# A minibinder for a Rhodobacterales nucleotidyltransferase family protein

The target is a nucleotidyltransferase family protein from Rhodobacterales.

Target sequence: MERLHPSDRPVLQAEALIAVLAAHEVRWVLCGSQVLALHGAKLVPNDLDVVPELSPENLARVAECLRSLNAVRAYLDGWGGATLAECEDWRVGAATAEALDWLYVTPLGMLDIVVEFAAPYAELMQGAIELEAAGVPYRACDPRKVLRALERRDRSKDAARRAEYARLRRELGVA

Starting binder sequence: GYRLKKVTILTNSKSPEIKEDFARQINRSAARLTAGGAGKDEIKELLHNPAARFSRKNGVKASVILEFVPAQ

In silico complex, binder last:
């Protein structure tokens, strides 16, 4: 696959990304706004939020998945001190949770390897449900956990989504 | 060698829940790195990733201060 630029934001092809994760036998749980969209929120997810199991074996599979996608570290406007050039030069190295915890540009869209979405994989799997994307099974986090995490954030895109979060809070029974 | 003695978190967030989440995440990451045999310089470098990611994902400024002591 051609290597993209750290500032590129290709359109998300979620089913294709899920299929690639499955082909590499990655153990992960879906979190983020996509979980809310699956439960009827009127929002368009920009990336696939993947919380991986933290075993060394699974993290090595995540690293190989990133290599097969020719993944590039997304430039985050200087967050984390990473310059555009550093993001462009980055290559998959040690497969530790902390080293892999980043947002990646891939030809199939933005892939966000999230070590914790308010909680790590083991906690997020509690109450997770199994779903399918084009016949490929995956697990999605309890939407109540996702909603609590997203409601606390101070990002501009969360501000734009406040009404939708409030509607889902009522429907899901989260006071 | 050195071992990590203390992690102090810094954030401009006024939310007790955000502060608590940040502290838990950073302490878990530090514990994983220590258990994996990471040295002082590697821990310093790698904890910047979760701090930066937490900051961006939550719309806050967040960082860490690390204290190392000689191994005993």
């Amino acid at each position: 696959m051609e290597r993209l630029h750290p500032s590129d934001r290709p359109v998300l092809q979620a089913e294709a990304l899920i299929a690639v994760l499955a082909a590499h036998e990655v153990r992960w749980v879906l979190c983020g706004s996509q979980v809310l969209a699956l439960h009827g929120a009127k929002l368009v997810p920009n990336d696939l939020d993947v919380v991986p199991e933290l075993s060394p074996e699974n993290l090595a599979r995540v690293a190989e998945c990133l290599r097969s996608l020719n993944a590039v570290r997304a430039y985050l406007d200087g967050w984390g001190g990473a310059t555009l050039a550093e993001c462009e030069d980055w290559r998959v190295g040690a497969a530790t949770a902390e080293a892999l915890d980043w947002l990646y540009v891939t030809p199939l869209g933005m892939l966000d390897i999230v070590v914790e979405f308010a909680a790590p994989y083991a906690e997020l799997m509690q109450g997770a449900i199994e779903l399918e994307a084009a016949g490929v099974p995956y697990r999605a986090c309890d939407p109540r956990k996702v909603l609590r995490a997203l409601e606390r954030r101070d990002r501009s895109k969360d501000a734009a989504r406040r009404a939708e979060y409030a509607r889902l809070r009522r429907e899901l029974g989260v006071a | 060698g050195y071992r990590l003695k203390k992690v102090t978190i810094l954030t401009n967030s006024k939310s007790p829940e955000i502060k608590e989440d940040f502290a838990r995440q950073i302490n878990r990451s530090a514990a994983r790195l220590t258990a994996g045999g990471a040295g002082k310089d590697e821990i310093k470098e790698l904890l910047h990733n979760p701090a930066a990611r937490f900051s961006r994902k939550n719309g806050v400024k967040a960082s860490v201060i690390l204290e190392f002591v000689p191994a005993q």

Every structure and every judgment about binding here comes from computation rather than experiment.

## The contacts around the target's Trp102 and Trp79

The first step makes two replacements in the starting binder, our initial template: Ile18→Trp and Asn49→Thr. Ile18, in helix 1, rests against the target's Arg152, while Asn49, in helix 2, touches the target's Trp102 and hydrogen-bonds to its Glu98 backbone. The predicted verdict is strongly detrimental. Trp18 only grazes Arg152, and Thr49 keeps the ring contact without the hydrogen bond. Either could be responsible.

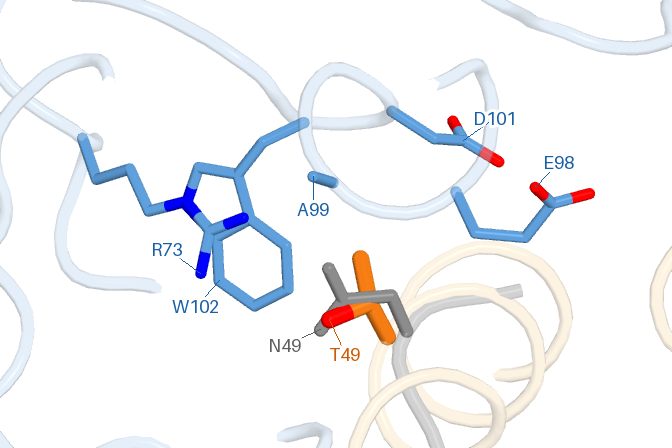
Asn49→Thr near the target's Glu98 and Trp102, with the old side chain gray, the new one orange and target residues blue. Throughout, dashed lines are the polar contacts of just the one model drawn; only those that persist from model to model count as bonds in the text.

Next come Arg28→Ala and Asn49→Arg. In helix 1, Arg28 forms a salt bridge with the target's Glu116 and touches its Pro120. Predicted affinity stands below the template's. Ala28 makes no lasting contact, although the binder's Arg24 picks up Glu116. Arg49 reaches the target's Gly81 and Trp102 but brings positive charge near its Arg73, so repulsion may add to the cost.

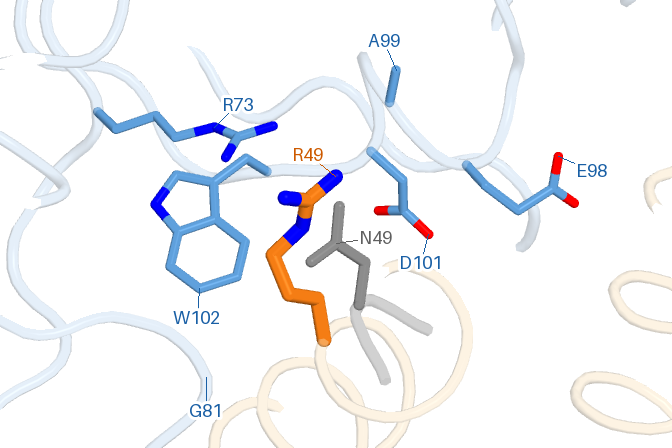
Asn49→Arg beside the target's Arg73, Gly81 and Trp102.

Glu17→Ile is paired with Arg56→Phe. Glu17, in helix 1, lies against the target's Arg152; Arg56, in helix 2, lies across its Leu76 and Trp79, near the similarly charged Arg9. The prediction amounts to a large setback. The variant cannot be placed reliably on the target, so there are no contacts to explain why.

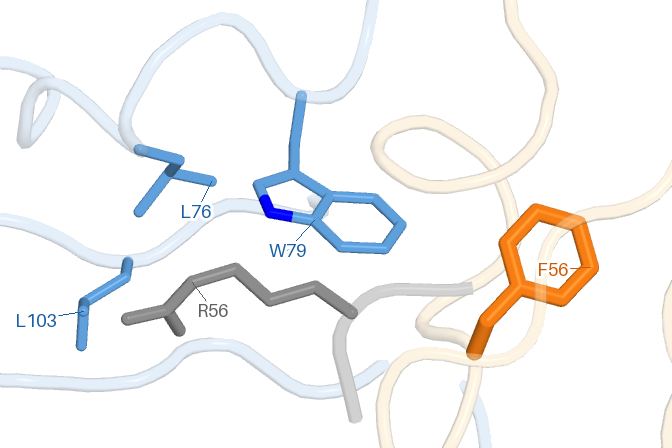
Arg56→Phe, overlaid on the template's pose, with the target's Leu76, Trp79 and Leu103.

Asn49→Arg returns, now with Ala52→Tyr, whose original methyl group sits against the target's Gly80. The computed verdict is severely detrimental, and the binding mode is uncertain. A tyrosine ring may be too large for so close an approach to the target's backbone, though Arg49 could share the blame.

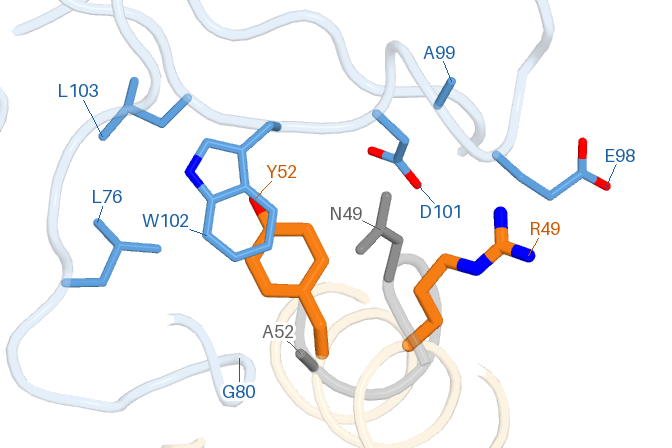
Asn49→Arg and Ala52→Tyr near the target's Gly80 and Trp102.

Arg53→Phe and Arg56→Gln both alter helix 2. Arg53 touches the target's Trp102, forms salt bridges with its Asp101 and Asp112, and hydrogen-bonds to its Ile113 backbone; Arg56 covers Leu76 and Trp79. Expected affinity falls far below the template's, and no dependable pose emerges. Stripping the positive charge from between the aspartates is a plausible cause, though it is not tested alone.

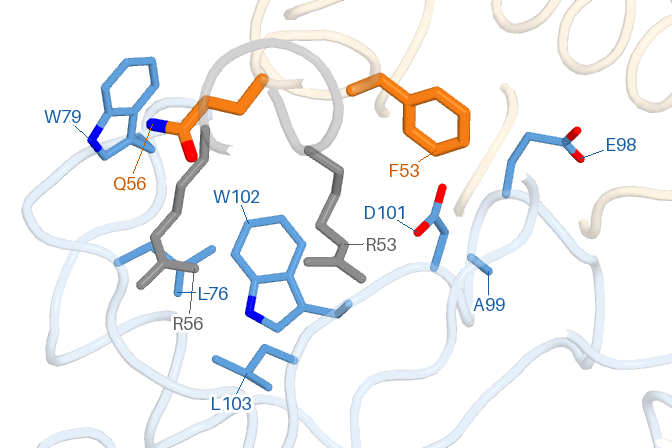
Arg53→Phe and Arg56→Gln, overlaid on the template's pose, with the target's Trp79, Asp101 and Trp102.

The following step combines Arg32→His with Asn49→Gln. Arg32, in helix 1, touches the target's Leu54 and pairs with its Glu98, whose backbone Asn49 also engages. In sum, the model gives a major setback, with no trustworthy placement. Histidine is shorter than arginine and mostly neutral, so it would probably forfeit the salt bridge, while glutamine may overshoot the asparagine's position.

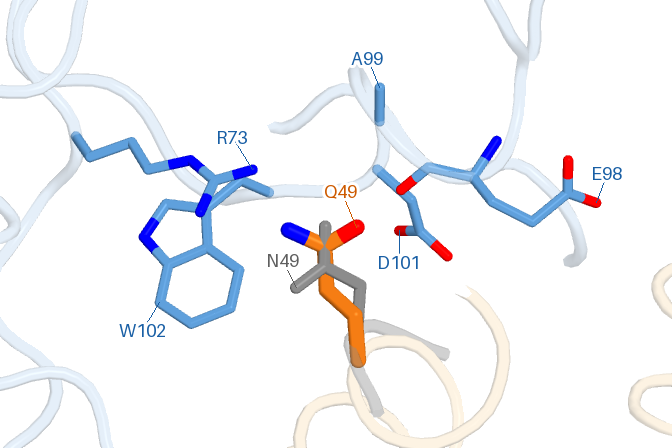
Asn49→Gln, overlaid on the template's pose, near the target's Glu98 and Trp102.

Leu46→Phe is tried alone, at a helix 2 position that meets the target's Glu98 and Ala99. The predicted verdict is detrimental. Phe46 retains only Ala99, and although the binder's Ala52 gains the target's Trp102, its Arg28 leaves Pro120. The rigid ring probably fits this surface less well than leucine.

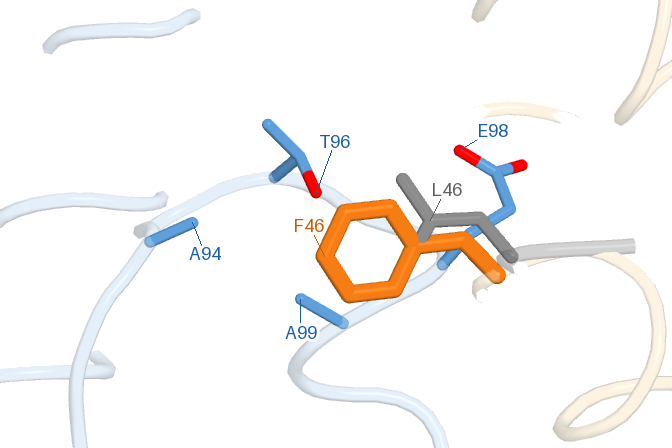
Leu46→Phe beside the target's Glu98 and Ala99.

## The acidic patches and the target's Arg152

Ile9→Pro changes a strand residue with no regular target contact, and Arg53→Lys changes the residue bridging the target's Asp101 and Asp112. Predicted affinity stands above the template's, and this variant becomes the new template. Pro9 also stays off the interface. Lys53 preserves the arginine's interactions and adds a hydrogen bond to the target's Trp102 backbone, suggesting that its compact charged tip fits better. The binder's Asn49 loses its bond to the Glu98 backbone, so that bond appears dispensable.

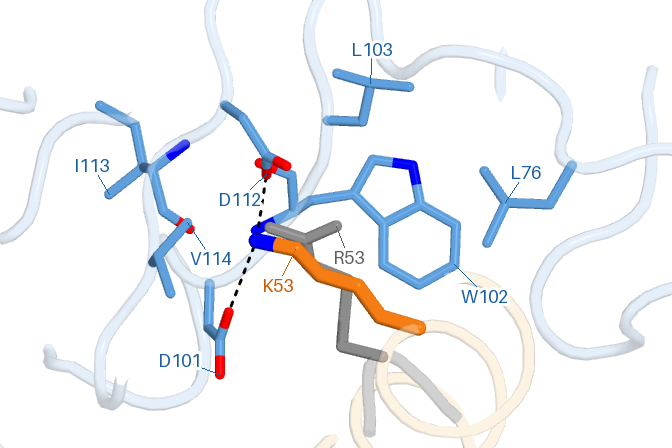
Arg53→Lys among the target's Asp101, Trp102, Asp112 and Ile113.

Arg28→Glu and Glu45→Lys each reverse a charge. Arg28 pairs with the target's Glu116, whereas Glu45, in helix 2, has no persistent partner on the target. The computed result is a setback. Lys45 finds no partner either, and Glu28 now sets its negative charge beside Glu116. That repulsion is the likely cost, even though the binder's Arg24 again supplies a salt bridge.

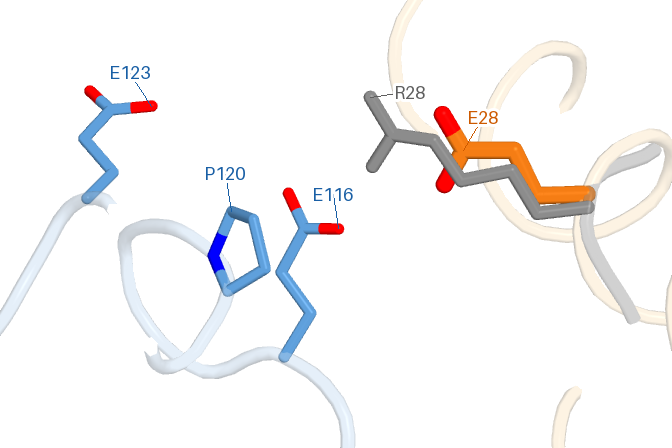
Arg28→Glu with the target's Glu116, Pro120 and Glu123.

Ile18→Leu and Asp21→Tyr alter neighboring turns of helix 1. Ile18 leans on the target's Arg152, and Asp21 forms a salt bridge with it while touching Ala118. The modelled verdict is beneficial, and both replacements enter the template. Leu18 only brushes Arg152, Tyr21 rests on Ala118, and the binder's Glu17 takes over the salt bridge. The ring may cover Ala118 better while the charge pairing survives, but neither replacement can be credited separately.

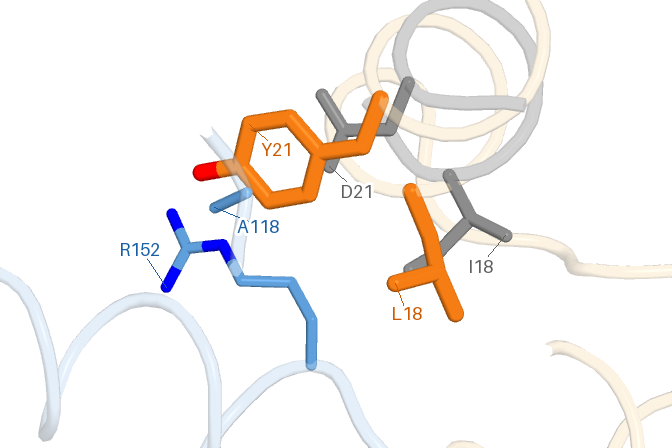
Asp21→Tyr and Ile18→Leu with the target's Ala118 and Arg152.

Lys53→Arg restores the original side chain between the target's Asp101 and Asp112. Expected affinity drops below the template's. The salt bridges persist, but the bond to the target's Trp102 backbone disappears, and hydrogen bonds rearrange elsewhere in both helices. Because this replacement is isolated, it shows a predicted preference for lysine, probably a matter of geometry since the charge is unchanged.

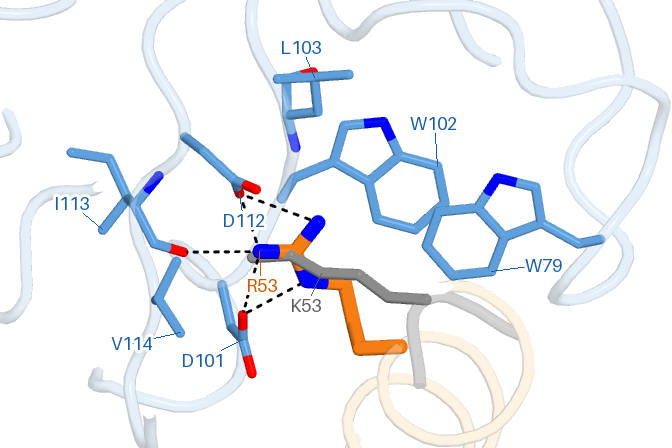
Lys53→Arg among the target's Asp101, Trp102 and Asp112.

Arg28→Leu comes with Arg32→Glu. In the current template, Arg28 forms salt bridges with the target's Glu116 and Glu123 and touches Pro120, while Arg32 pairs with its Glu98. The prediction is a large setback, and the binder finds no convincing position. Helix 1 presumably depends on positive charge along this acidic face, and here it loses both arginines and acquires a carboxylate.

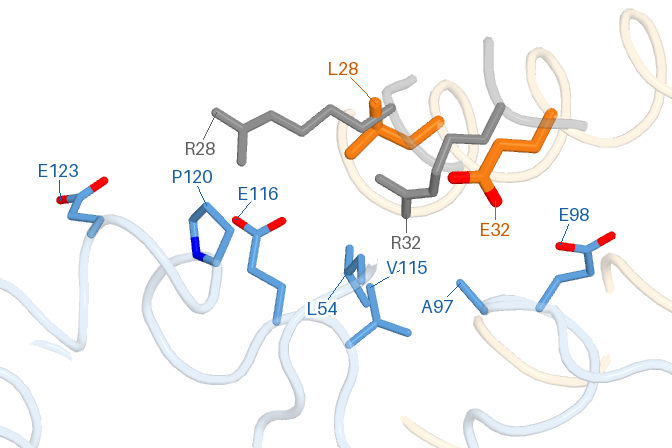
Arg32→Glu and Arg28→Leu with the target's Glu98, Glu116 and Glu123.

Lys53→Arg is now combined with Lys57→Arg. Both lysines pair with the target's Asp112; Lys53 also pairs with its Asp101, and Lys57, at the end of helix 2, with its Asp49. The computed verdict is strongly detrimental. Both arginines keep Asp112, but the Asp101 and Asp49 salt bridges are gone, as are the bonds from position 53 to the target's backbone. The loss exceeds that from Lys53→Arg alone, suggesting that the bulkier guanidinium groups crowd this site.

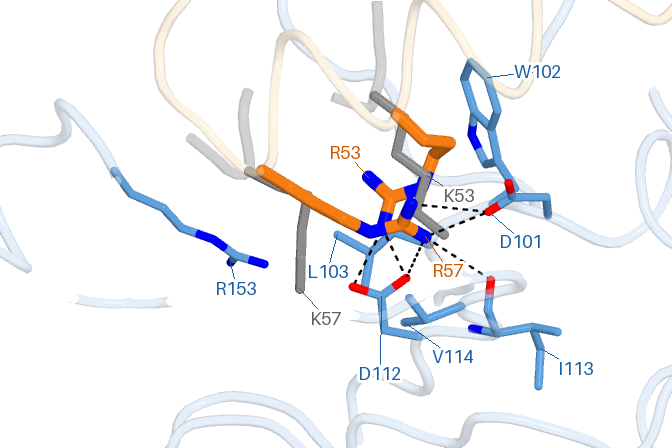
Lys53→Arg and Lys57→Arg around the target's Asp101, Asp112 and Arg153.

## Helix 2 beside the target's Asp101, and the flanking contacts

Pro50→Lys replaces a helix 2 residue that only skims the target's Asp101. Predicted affinity rises above the template's, so Lys50 is carried forward. It forms a salt bridge with Asp101, and the binder's Arg24 gains one with the target's Glu116, although the binder's Gln25 gives up its hydrogen bond to Asp101. A better partner for that carboxylate probably explains the gain, and removing a proline may also steady the helix.

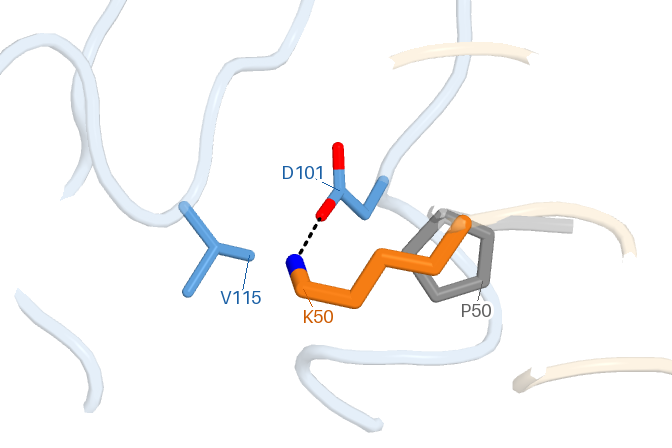
Pro50→Lys beside the target's Asp101 and Val115.

Leu46→Glu and Ala52→Val follow, at residues touching the target's Glu98 and Gly80, respectively. Overall, the model gives a major setback and no reliable complex. Glu46 would put one carboxylate beside another, and branched valine may be too bulky against Gly80, as tyrosine may have been. Neither explanation is tested separately.

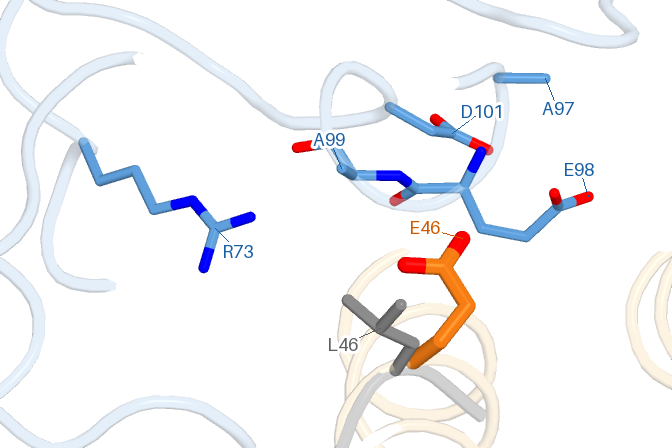
Leu46→Glu, overlaid on the template's pose, near the target's Glu98 and Asp101.

Back in helix 1, Glu17→Ile and Leu18→Ser change residues that touch the target's Arg152, the leucine only lightly. The predicted verdict is detrimental. Ile17 still lies against Arg152, and Ser18 hydrogen-bonds to its backbone, but the binder's Arg24 loses its bond to the target's Ala118 backbone. Removing a negative charge near Arg152 may contribute, though the contacts do not settle it.

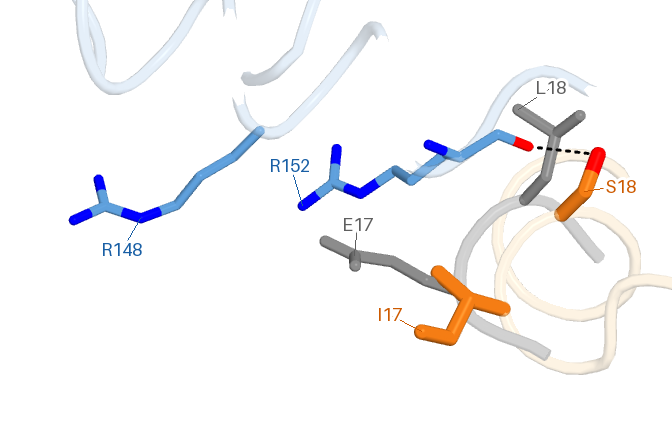
Glu17→Ile and Leu18→Ser with the target's Arg148 and Arg152.

Lys50→Gln is tried with Ser55→Met. Lys50 forms its salt bridge with the target's Asp101, and Ser55, in helix 2, touches the target's Trp79. Expected affinity stands about level with the template's, and the template is kept. Gln50 hydrogen-bonds to Asp101, and Met55 maintains the Trp79 contact. A neutral donor may therefore suffice at position 50, unless the methionine is offsetting a loss.

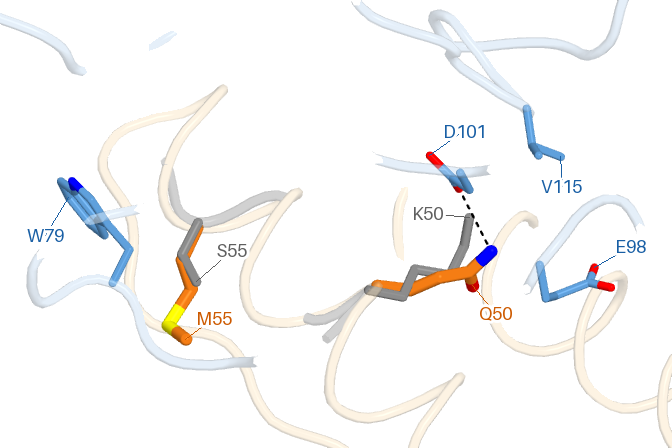
Lys50→Gln and Ser55→Met with the target's Asp101 and Trp79.

Asn49→Ile is also paired with Ser55→Met. Asn49 now hydrogen-bonds to the target's Ala82 backbone and touches its Trp102, while Ser55 meets Trp79. The computed result is a large setback. Ile49 contacts the target's Gly81 and Trp102 but cannot make the side-chain hydrogen bond, and Met55 stays on Trp79. Since Met55 was tolerated in the previous step, suspicion falls on the isoleucine.

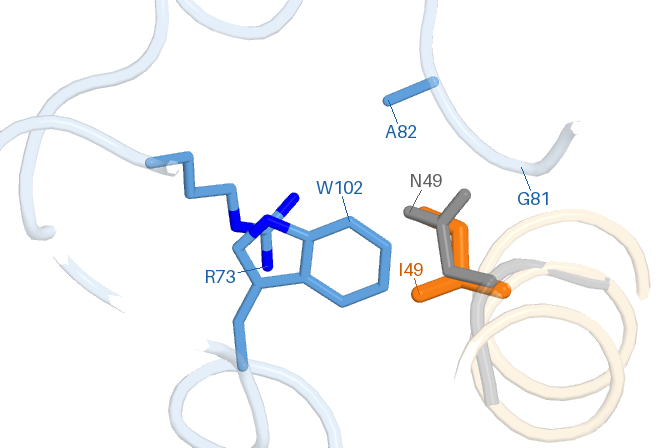
Asn49→Ile near the target's Gly81, Ala82 and Trp102.

## The whole interface

The best design is the template established by Pro50→Lys, which also carries Ile9→Pro, Ile18→Leu, Asp21→Tyr and Arg53→Lys. It is predicted to bind far better than the starting design, with a confidently modelled interface.

Final binder sequence: GYRLKKVTPLTNSKSPELKEYFARQINRSAARLTAGGAGKDEIKELLHNKAAKFSRKNGVKASVILEFVPAQ

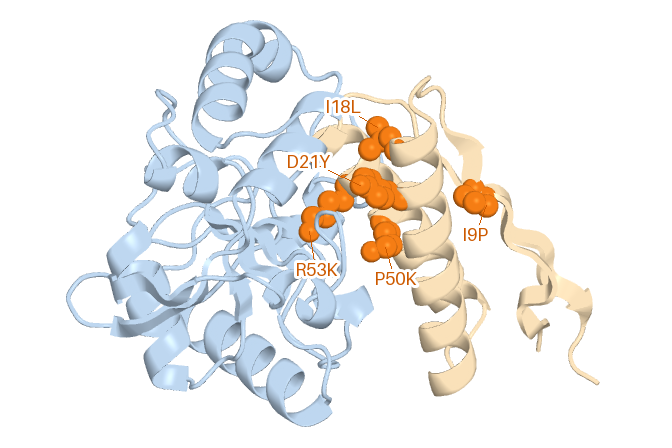
The whole final complex, with the target pale blue, the binder pale orange and side chains that differ from the start shown as orange spheres.

Above all, the predictions favor well-fitted positive charge against the target's acidic residues. In helix 2, the binder's Lys53 and Lys57 serve the target's Asp49, Asp101 and Asp112, with lysine preferred over arginine at 53 and probably at 57. Position 50 favors a partner for Asp101, either lysine or possibly glutamine. In helix 1, the binder's Arg24 and Arg28 pair with the target's Glu116, and its Arg32 with Glu98.

Around these charges, the favored side chains are those that follow the target's surface: leucine at 46 against Glu98, asparagine at 49 beside Trp102, alanine at 52 against Gly80 and arginine at 56 across Leu76 and Trp79. The binder's Tyr21 covers the target's Ala118, and its Glu17 lies beside Arg152.

The predictions argue against acidic residues at binder positions 28, 32 and 46, aromatic rings at 46 and 53, extra bulk at 52, and replacing Asn49. Most of these cautions come from paired replacements, so the firmest evidence is for Leu46 over phenylalanine, Lys53 over arginine and Lys50 over proline.